Redesigning a nanobody against a PqqD family protein

The target is a PqqD family protein from unclassified Theionarchaea, or possibly one domain of it: MRLFVVKTGGRTLRVRKEDFGCAILDRDLYVEGNETVYKVLELFSQGKTLEEAIHILAERENASPEEVRKDVLSLIKMFNDFGWFCEFTETEGE

The starting nanobody, numbered sequentially and not by an antibody scheme: QVQLVESGGGLVQAEGSLRLSCLVSGDTFRIALLGWYRQAPGKQREFVARILQDVLRGYADSVRGRFTISKDNSKKTLYLQMGSLQPEDTAVYYCRLRYGGVYWGQGTQVTVSS

The two are predicted to dock like this:
Amino acid sequence: MRLFVVKTGGRTLRVRKEDFGCAILDRDLYVEGNETVYKVLELFSQGKTLEEAIHILAERENASPEEVRKDVLSLIKMFNDFGWFCEFTETEGE
Amino acid sequence: QVQLVESGGGLVQAEGSLRLSCLVSGDTFRIALLGWYRQAPGKQREFVARILQDVLRGYADSVRGRFTISKDNSKKTLYLQMGSLQPEDTAVYYCRLRYGGVYWGQGTQVTVSS
Repeated sequence: MRLFVVKTGGRTLRVRKEDFGCAILDRDLYVEGNETVYKVLELFSQGKTLEEAIHILAERENASPEEVRKDVLSLIKMFNDFGWFCEFTETEGE
Repeated sequence: QVQLVESGGGLVQAEGSLRLSCLVSGDTFRIALLGWYRQAPGKQREFVARILQDVLRGYADSVRGRFTISKDNSKKTLYLQMGSLQPEDTAVYYCRLRYGGVYWGQGTQVTVSS
């Protein structure tokens, strides 16, 4: 079972692959994420930049980088709502 | 304009199970950050579990492995399945929705007897 660490926004996330996606320990908060969450966190753990992760995922999924970017940015917003990442915010409110 | 109504609380013996429901009005249910909080007598309200779409589910360490948060978008209903209940789980449980603003339900009492 793969285990890795992601450091971001002053936090240390301990990530383990699971059948449903991943389990993530963030201090005393236990989080379950889906397969997409796992894939993105794995790439960040390998030191990939946002742009590198988008292109790698687009290649793996045989999808347009533009569509993958939208999905990844939406996921980053979800991480920020959990307090994990502070590097990205939506620039415009709805 | 968002209303949250909890139900399913009650008296249950230790090691028992209970499922809480929260019916949510309005059109942000699917994309909002939804959660359960609880407040025991003499204590501050504390986080229990939260769910963001079908992507992330988070739990306080004290309920990890015993409680499961889920939702049904078609019914606009948030659930908390509570198992292996202990007296320290006794509290008023509150449903919470966050999407720009924050909205709370009025709470449902859960009492776990030993």

Every structure and binding outcome described here is a computational prediction, not a measurement.

The first mutant changes the nanobody's Arg50, in CDR2, to Lys, and predicted affinity increases. Arg50 rests against Phe82, in a helix of the target. Lysine keeps that contact and adds a hydrogen bond to the Phe82 backbone. Both side chains are positive, so the gain may come from lysine's slimmer tip fitting more easily here. This mutant becomes the baseline, the design on which further replacements are made.

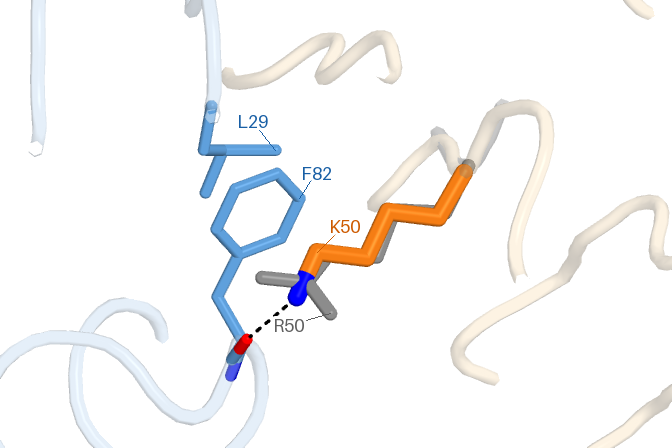
Arg50 to Lys near the target's Leu29 and Phe82, with the old side chain in gray, the new one in orange and target residues in blue. Only one of the repeated predictions is pictured each time, with dashes for its possible hydrogen bonds; only those that persist from model to model count as bonds in the text.

Changing Leu52 to Ala, also in CDR2, is predicted to be helpful. Leucine touches the target's Met78 and Phe82, while alanine reaches only Met78. Around it, the nanobody's Leu33 meets the target's Asp81, and its Leu56 gains contact with Val31 and Met78. Lys50 loses its new hydrogen bond, and the backbone hydrogen bond between the nanobody's Val55 and the target's Asn34 also goes. A smaller side chain may let its neighbors settle against the helix. Ala52 joins Lys50 in the baseline.

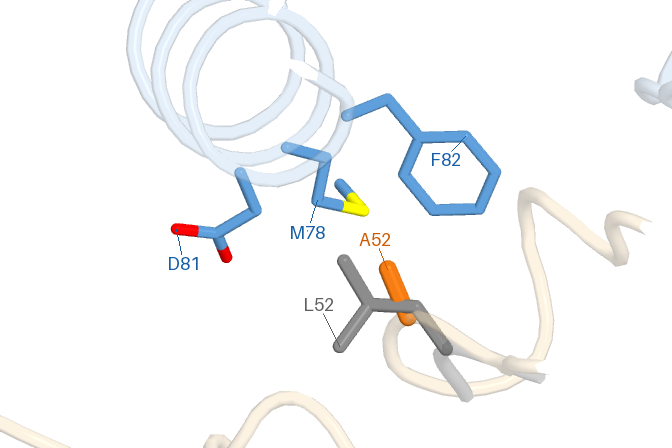
Leu52 to Ala, with the target's Met78, Asp81 and Phe82.

Next door, Gln53 to Glu is predicted to be harmless, though it brings no gain. Both side chains lie against the target's Met78. They are nearly the same shape, and the added negative charge seems to matter little. The baseline keeps Gln53.

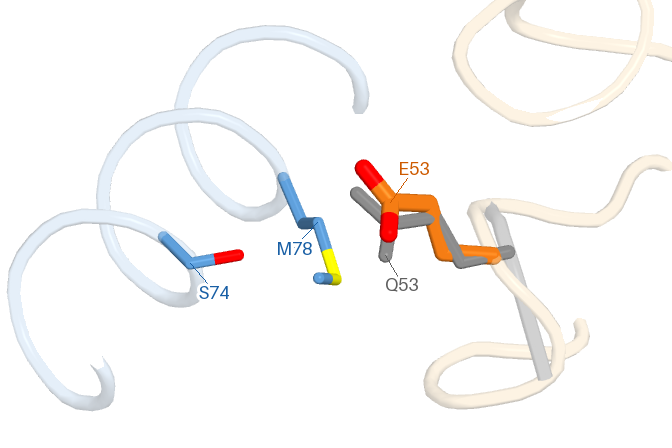
Gln53 to Glu beside the target's Ser74 and Met78.

With Lys50 to Val, predicted affinity decreases sharply. In the baseline, lysine spans the target's Leu29 and Phe82, whereas valine touches only Phe82. The nanobody's Leu56 also loses the target's Val31 and Val37, and its Gln53 leaves Met78. New hydrogen bonds to the target's Asn34 do not make up for this. A short, branched, uncharged residue seems a poor substitute for lysine's long reach.

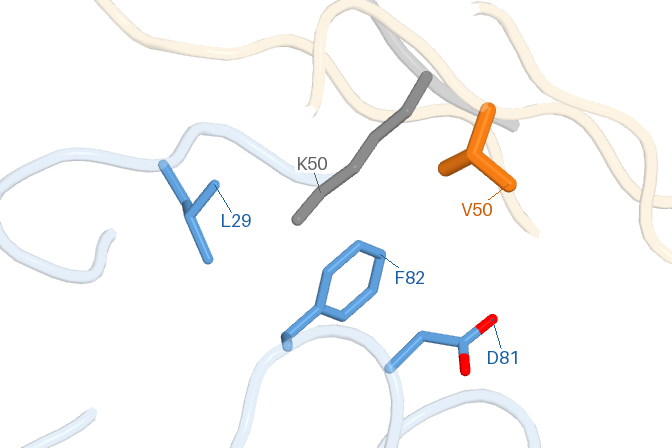
Lys50 to Val, shown with Leu29, Asp81 and Phe82 of the target.

The mutant carrying Gly58 to Arg is predicted to bind far more weakly. This CDR2 glycine only grazes the target's strand residues Leu29, Tyr30 and Val31, along with Phe82. With arginine, the complex cannot be modelled reliably, so there are no new contacts to interpret. A long, charged side chain plausibly has no room between strand and helix.

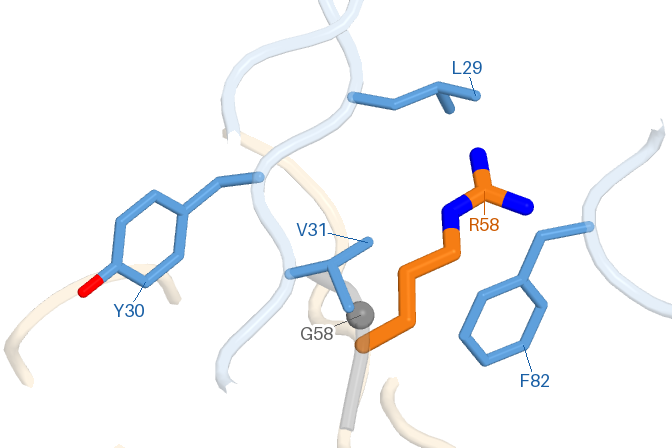
Gly58 to Arg, with the target's Leu29, Tyr30, Val31 and Phe82.

Lys50 to Tyr is expected to reduce affinity greatly. Tyrosine keeps the contact with the target's Phe82 and forms a hydrogen bond to Asp81, but gives up Leu29. Elsewhere, the nanobody's Leu33, Gln53 and Leu56 lose their respective contacts with Asp81, Met78 and Phe82. The rigid ring may disturb packing along the helix more than its hydrogen bond can repay. Lys50 stays.

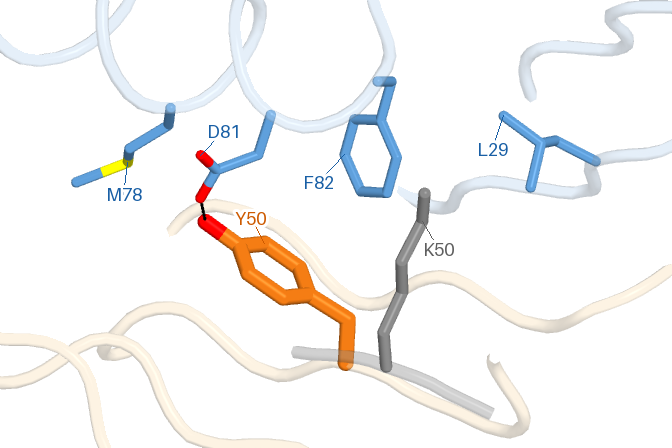
Lys50 to Tyr among the target's Leu29, Met78, Asp81 and Phe82.

Replacing Arg57 with Lys leaves predicted affinity about the same. This CDR2 residue pairs with the target's strand through a backbone hydrogen bond to Glu32, and lysine does so too. That bond does not use the side chain, which probably explains why a conservative swap is tolerated. Arg57 is retained.

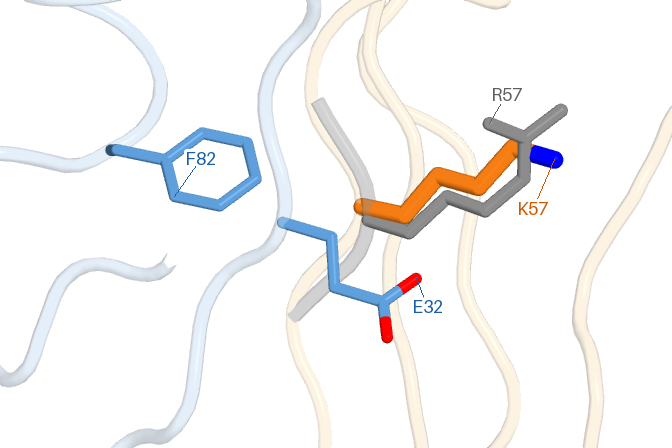
Arg57 to Lys, with Glu32 and Phe82 of the target.

With Ala52 to Ile, the modelled interface deteriorates. Isoleucine extends beyond the target's Met78 to Asp81 and Phe82, and the hydrogen bonds from the nanobody's Lys50 to Phe82 and Val55 to Asn34 return. Its Leu33, however, loses Asp81. This resembles the earlier arrangement with leucine and suggests that extra bulk here displaces more useful packing.

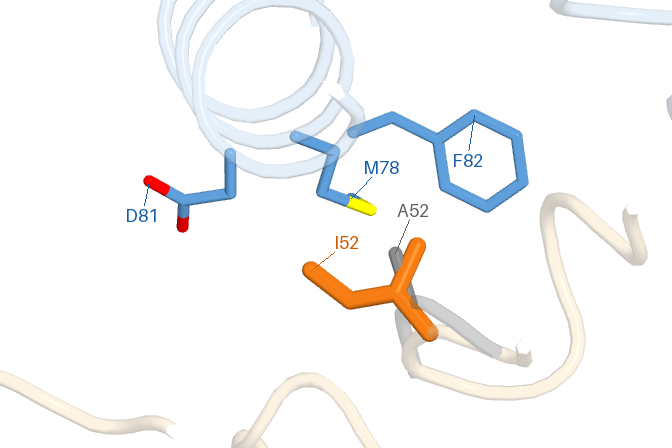
Ala52 to Ile near the target's Met78, Asp81 and Phe82.

Gln53 to Leu is predicted to be very harmful. Leucine touches the target's Met78 just as glutamine does, while the nanobody's Lys50 leaves Leu29 and forms a hydrogen bond to the Asp81 backbone. These changes do not readily explain so large a loss. Since glutamate is tolerated, position 53 may prefer a polar tip, even beside a greasy methionine.

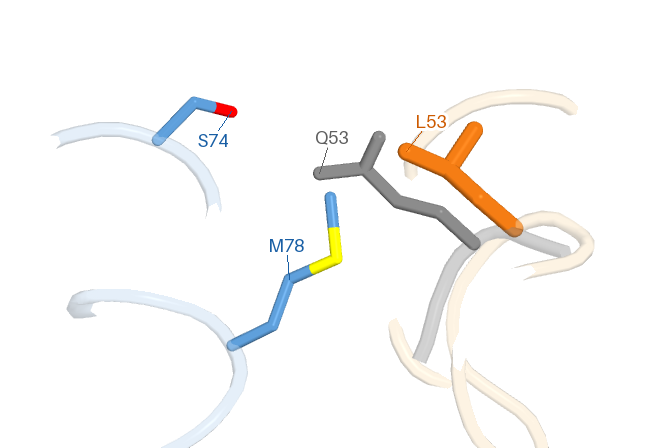
Gln53 to Leu, with the target's Ser74 and Met78.

In CDR3, Arg98 to His has essentially no effect on predicted affinity. Arginine forms a salt bridge with the target's Asp81, whereas histidine makes no lasting contact with the target. The salt bridge therefore appears to contribute little overall, as can happen when charged groups are about as well off in water. The baseline is unchanged.

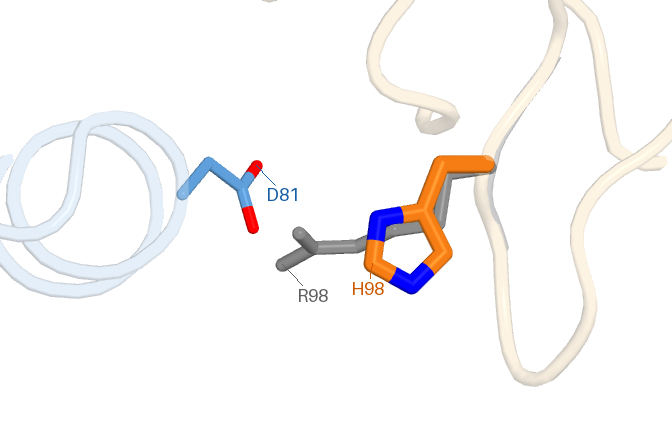
Arg98 to His and the target's Asp81.

Changing Gly58 to Leu causes a large decrease in predicted affinity. Where glycine hardly makes contact, leucine presses against the target's Val31 and Phe82, and the nanobody's Lys50 loses both Leu29 and Phe82. A hydrophobic side chain suits these surroundings chemically, but it seems to take space that Lys50 needs.

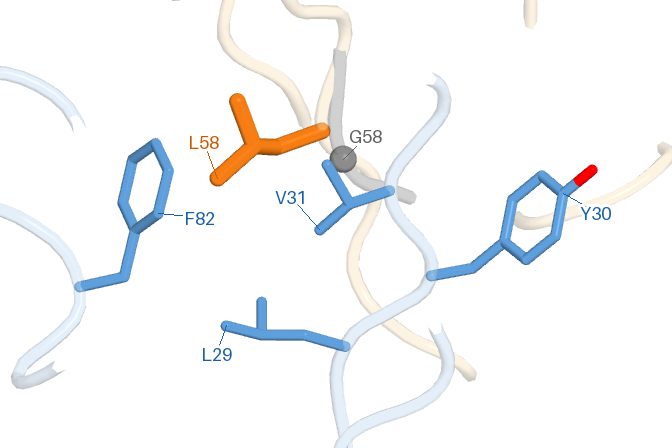
Gly58 to Leu beside Leu29, Tyr30, Val31 and Phe82 of the target.

The Leu56 to Val mutant is predicted to bind much more weakly. In the baseline, this CDR2 leucine sits in a hydrophobic pocket formed by the target's Val31, Val37, Met78, Phe79, Phe82 and Trp84. With valine, no trustworthy binding arrangement emerges. Valine is one carbon smaller and branches closer to the backbone, so it probably cannot fill the pocket that anchors the loop.

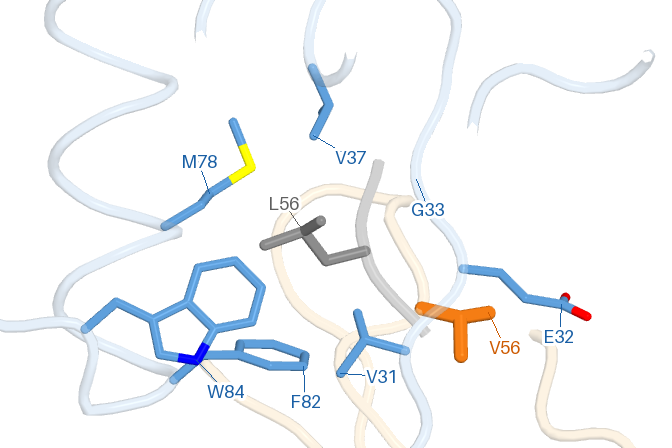
Leu56 to Val, with the mutant laid onto the baseline's pose among the target's Val31, Glu32, Gly33, Val37, Met78, Phe82 and Trp84.

Gly58 to Ala is expected to reduce affinity. The added methyl group meets the target's Leu29, Val31 and Phe82, while the nanobody's Lys50 loses Leu29. The penalty is smaller than with arginine or leucine, which fits the idea of a gap too tight for even a small side chain.

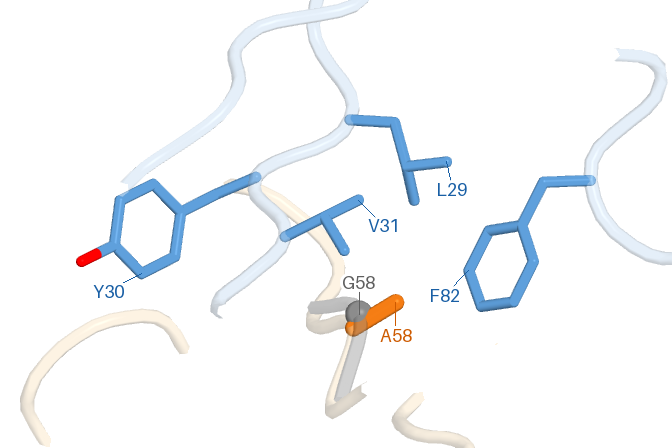
Gly58 to Ala, shown with the target's Leu29, Tyr30, Val31 and Phe82.

When Ala52 is changed to Met, the modelled interface deteriorates badly. Methionine adds the target's Asp81 and Phe82 to alanine's contact with Met78. Meanwhile, the nanobody's Leu33 loses Asp81 and its Leu56 loses Val31 and Met78, undoing the contacts gained with alanine. The longer side chain may keep Leu56 from seating fully in its pocket.

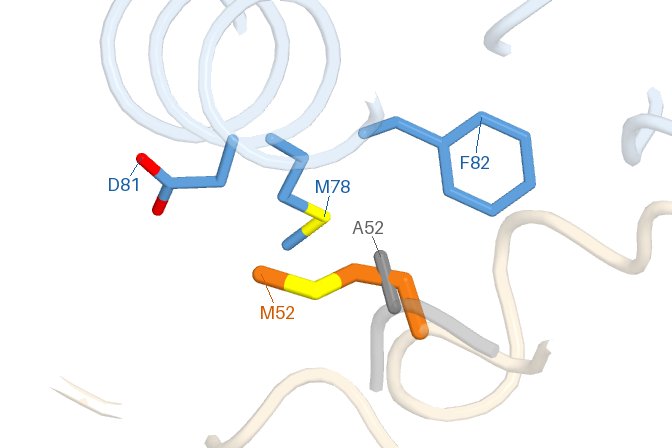
Ala52 to Met, with Met78, Asp81 and Phe82 of the target.

Arg98 to Glu is expected to enhance affinity. The salt bridge to the target's Asp81 disappears, and glutamate finds no stable partner on the target. The contacts do not explain the gain, and histidine loses the same bridge with no benefit. An effect on overall charge or on the CDR3 loop is possible but unconfirmed. Glu98 enters the baseline alongside Lys50 and Ala52.

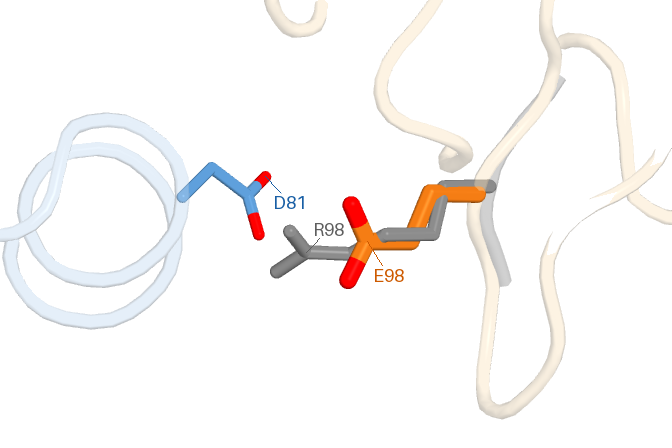
Arg98 to Glu, shown with the target's Asp81.

On this baseline, Gly58 to Met lowers predicted affinity steeply. Methionine fills the space by the target's Leu29, Val31 and Phe82, and the nanobody's Tyr59 gains contact with Tyr30, but its Leu56 loses Val31. Even a flexible side chain appears to crowd its neighbors here, so Gly58 remains.

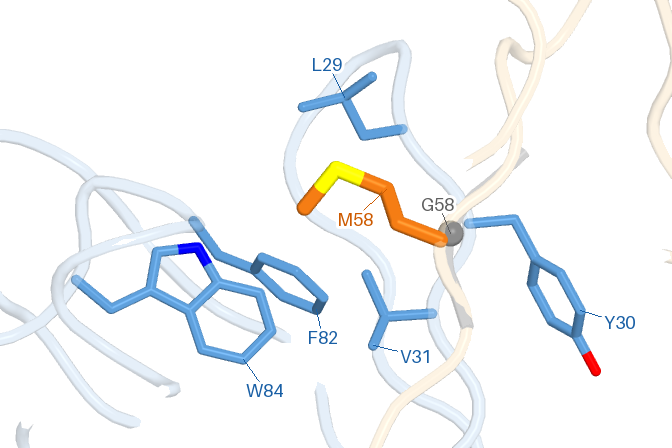
Gly58 to Met among the target's Leu29, Tyr30, Val31, Phe82 and Trp84.

Ala52 to Leu, which restores the starting residue, is predicted to be harmful. Leucine again touches the target's Met78 and Phe82, and the hydrogen bonds made by the nanobody's Lys50 and Val55 return. However, its Leu33 shifts from Asp81 to Phe82, and its Leu56 loses Met78. The preference for alanine thus holds with Glu98 present, and Ala52 stays.

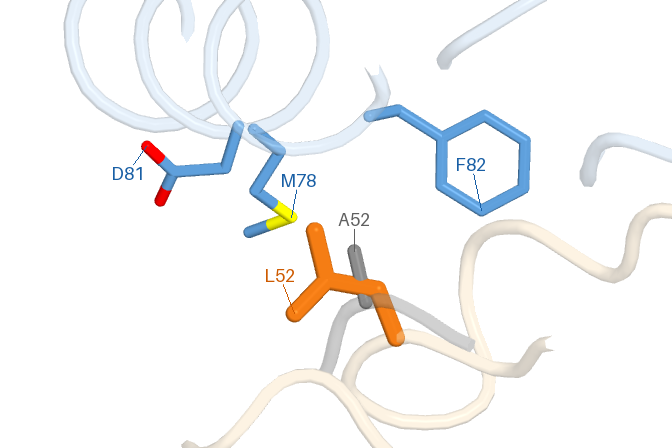
Ala52 to Leu beside the target's Met78, Asp81 and Phe82.

The best design overall combines Arg50 to Lys, Leu52 to Ala and Arg98 to Glu. It is predicted to bind far more tightly than the starting nanobody, and its interface is modelled with confidence.

Its sequence is: QVQLVESGGGLVQAEGSLRLSCLVSGDTFRIALLGWYRQAPGKQREFVAKIAQDVLRGYADSVRGRFTISKDNSKKTLYLQMGSLQPEDTAVYYCRLEYGGVYWGQGTQVTVSS

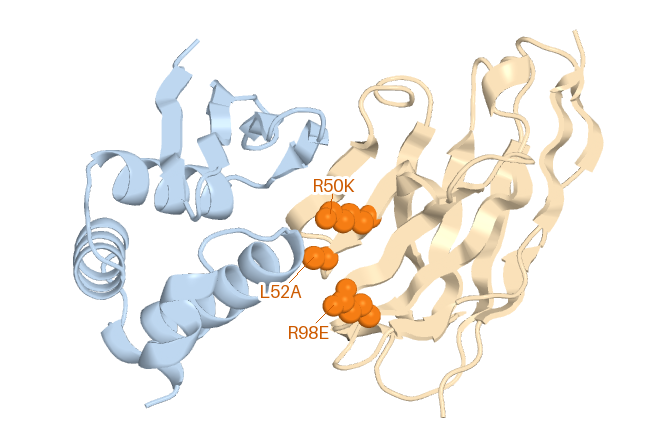
The final complex, with the target in pale blue, the nanobody in pale orange and the side chains that differ from the start as orange spheres.

For this target, the predictions favor an interface carried by CDR2 and its framework neighbors. The nanobody's Leu56 fills the hydrophobic pocket of the target's Val31, Val37, Met78, Phe79 and Phe82, where valine is not an adequate substitute. Backbone hydrogen bonds join the nanobody's Arg57, Tyr59 and Asp61 to the target's Glu32, Tyr30 and Asp28, and lysine serves equally well at 57. Around this core, the nanobody's Phe47 covers Leu29, Arg64 lies against Tyr30, Val55 touches Met78 and Leu33 meets Asp81, although these positions were not varied.

Near the target's helix, the predictions favor slim or small side chains on the nanobody: flexible lysine at 50, alanine at 52 and glycine at 58. Position 53 does best with polar glutamine or glutamate. Position 98 needs no salt bridge to Asp81 and does best with glutamate, for reasons that remain unclear.

The replacements to avoid, by these predictions, are valine or tyrosine at 50, bulk at 52, leucine at 53, a shorter residue at 56 and any side chain at 58. An extra contact is not a gain in itself: the hydrogen bond between the nanobody's Val55 and the target's Asn34 reappears in many mutants predicted to bind more weakly. The modelled interface does best when Leu56 is well seated and its neighbors have room.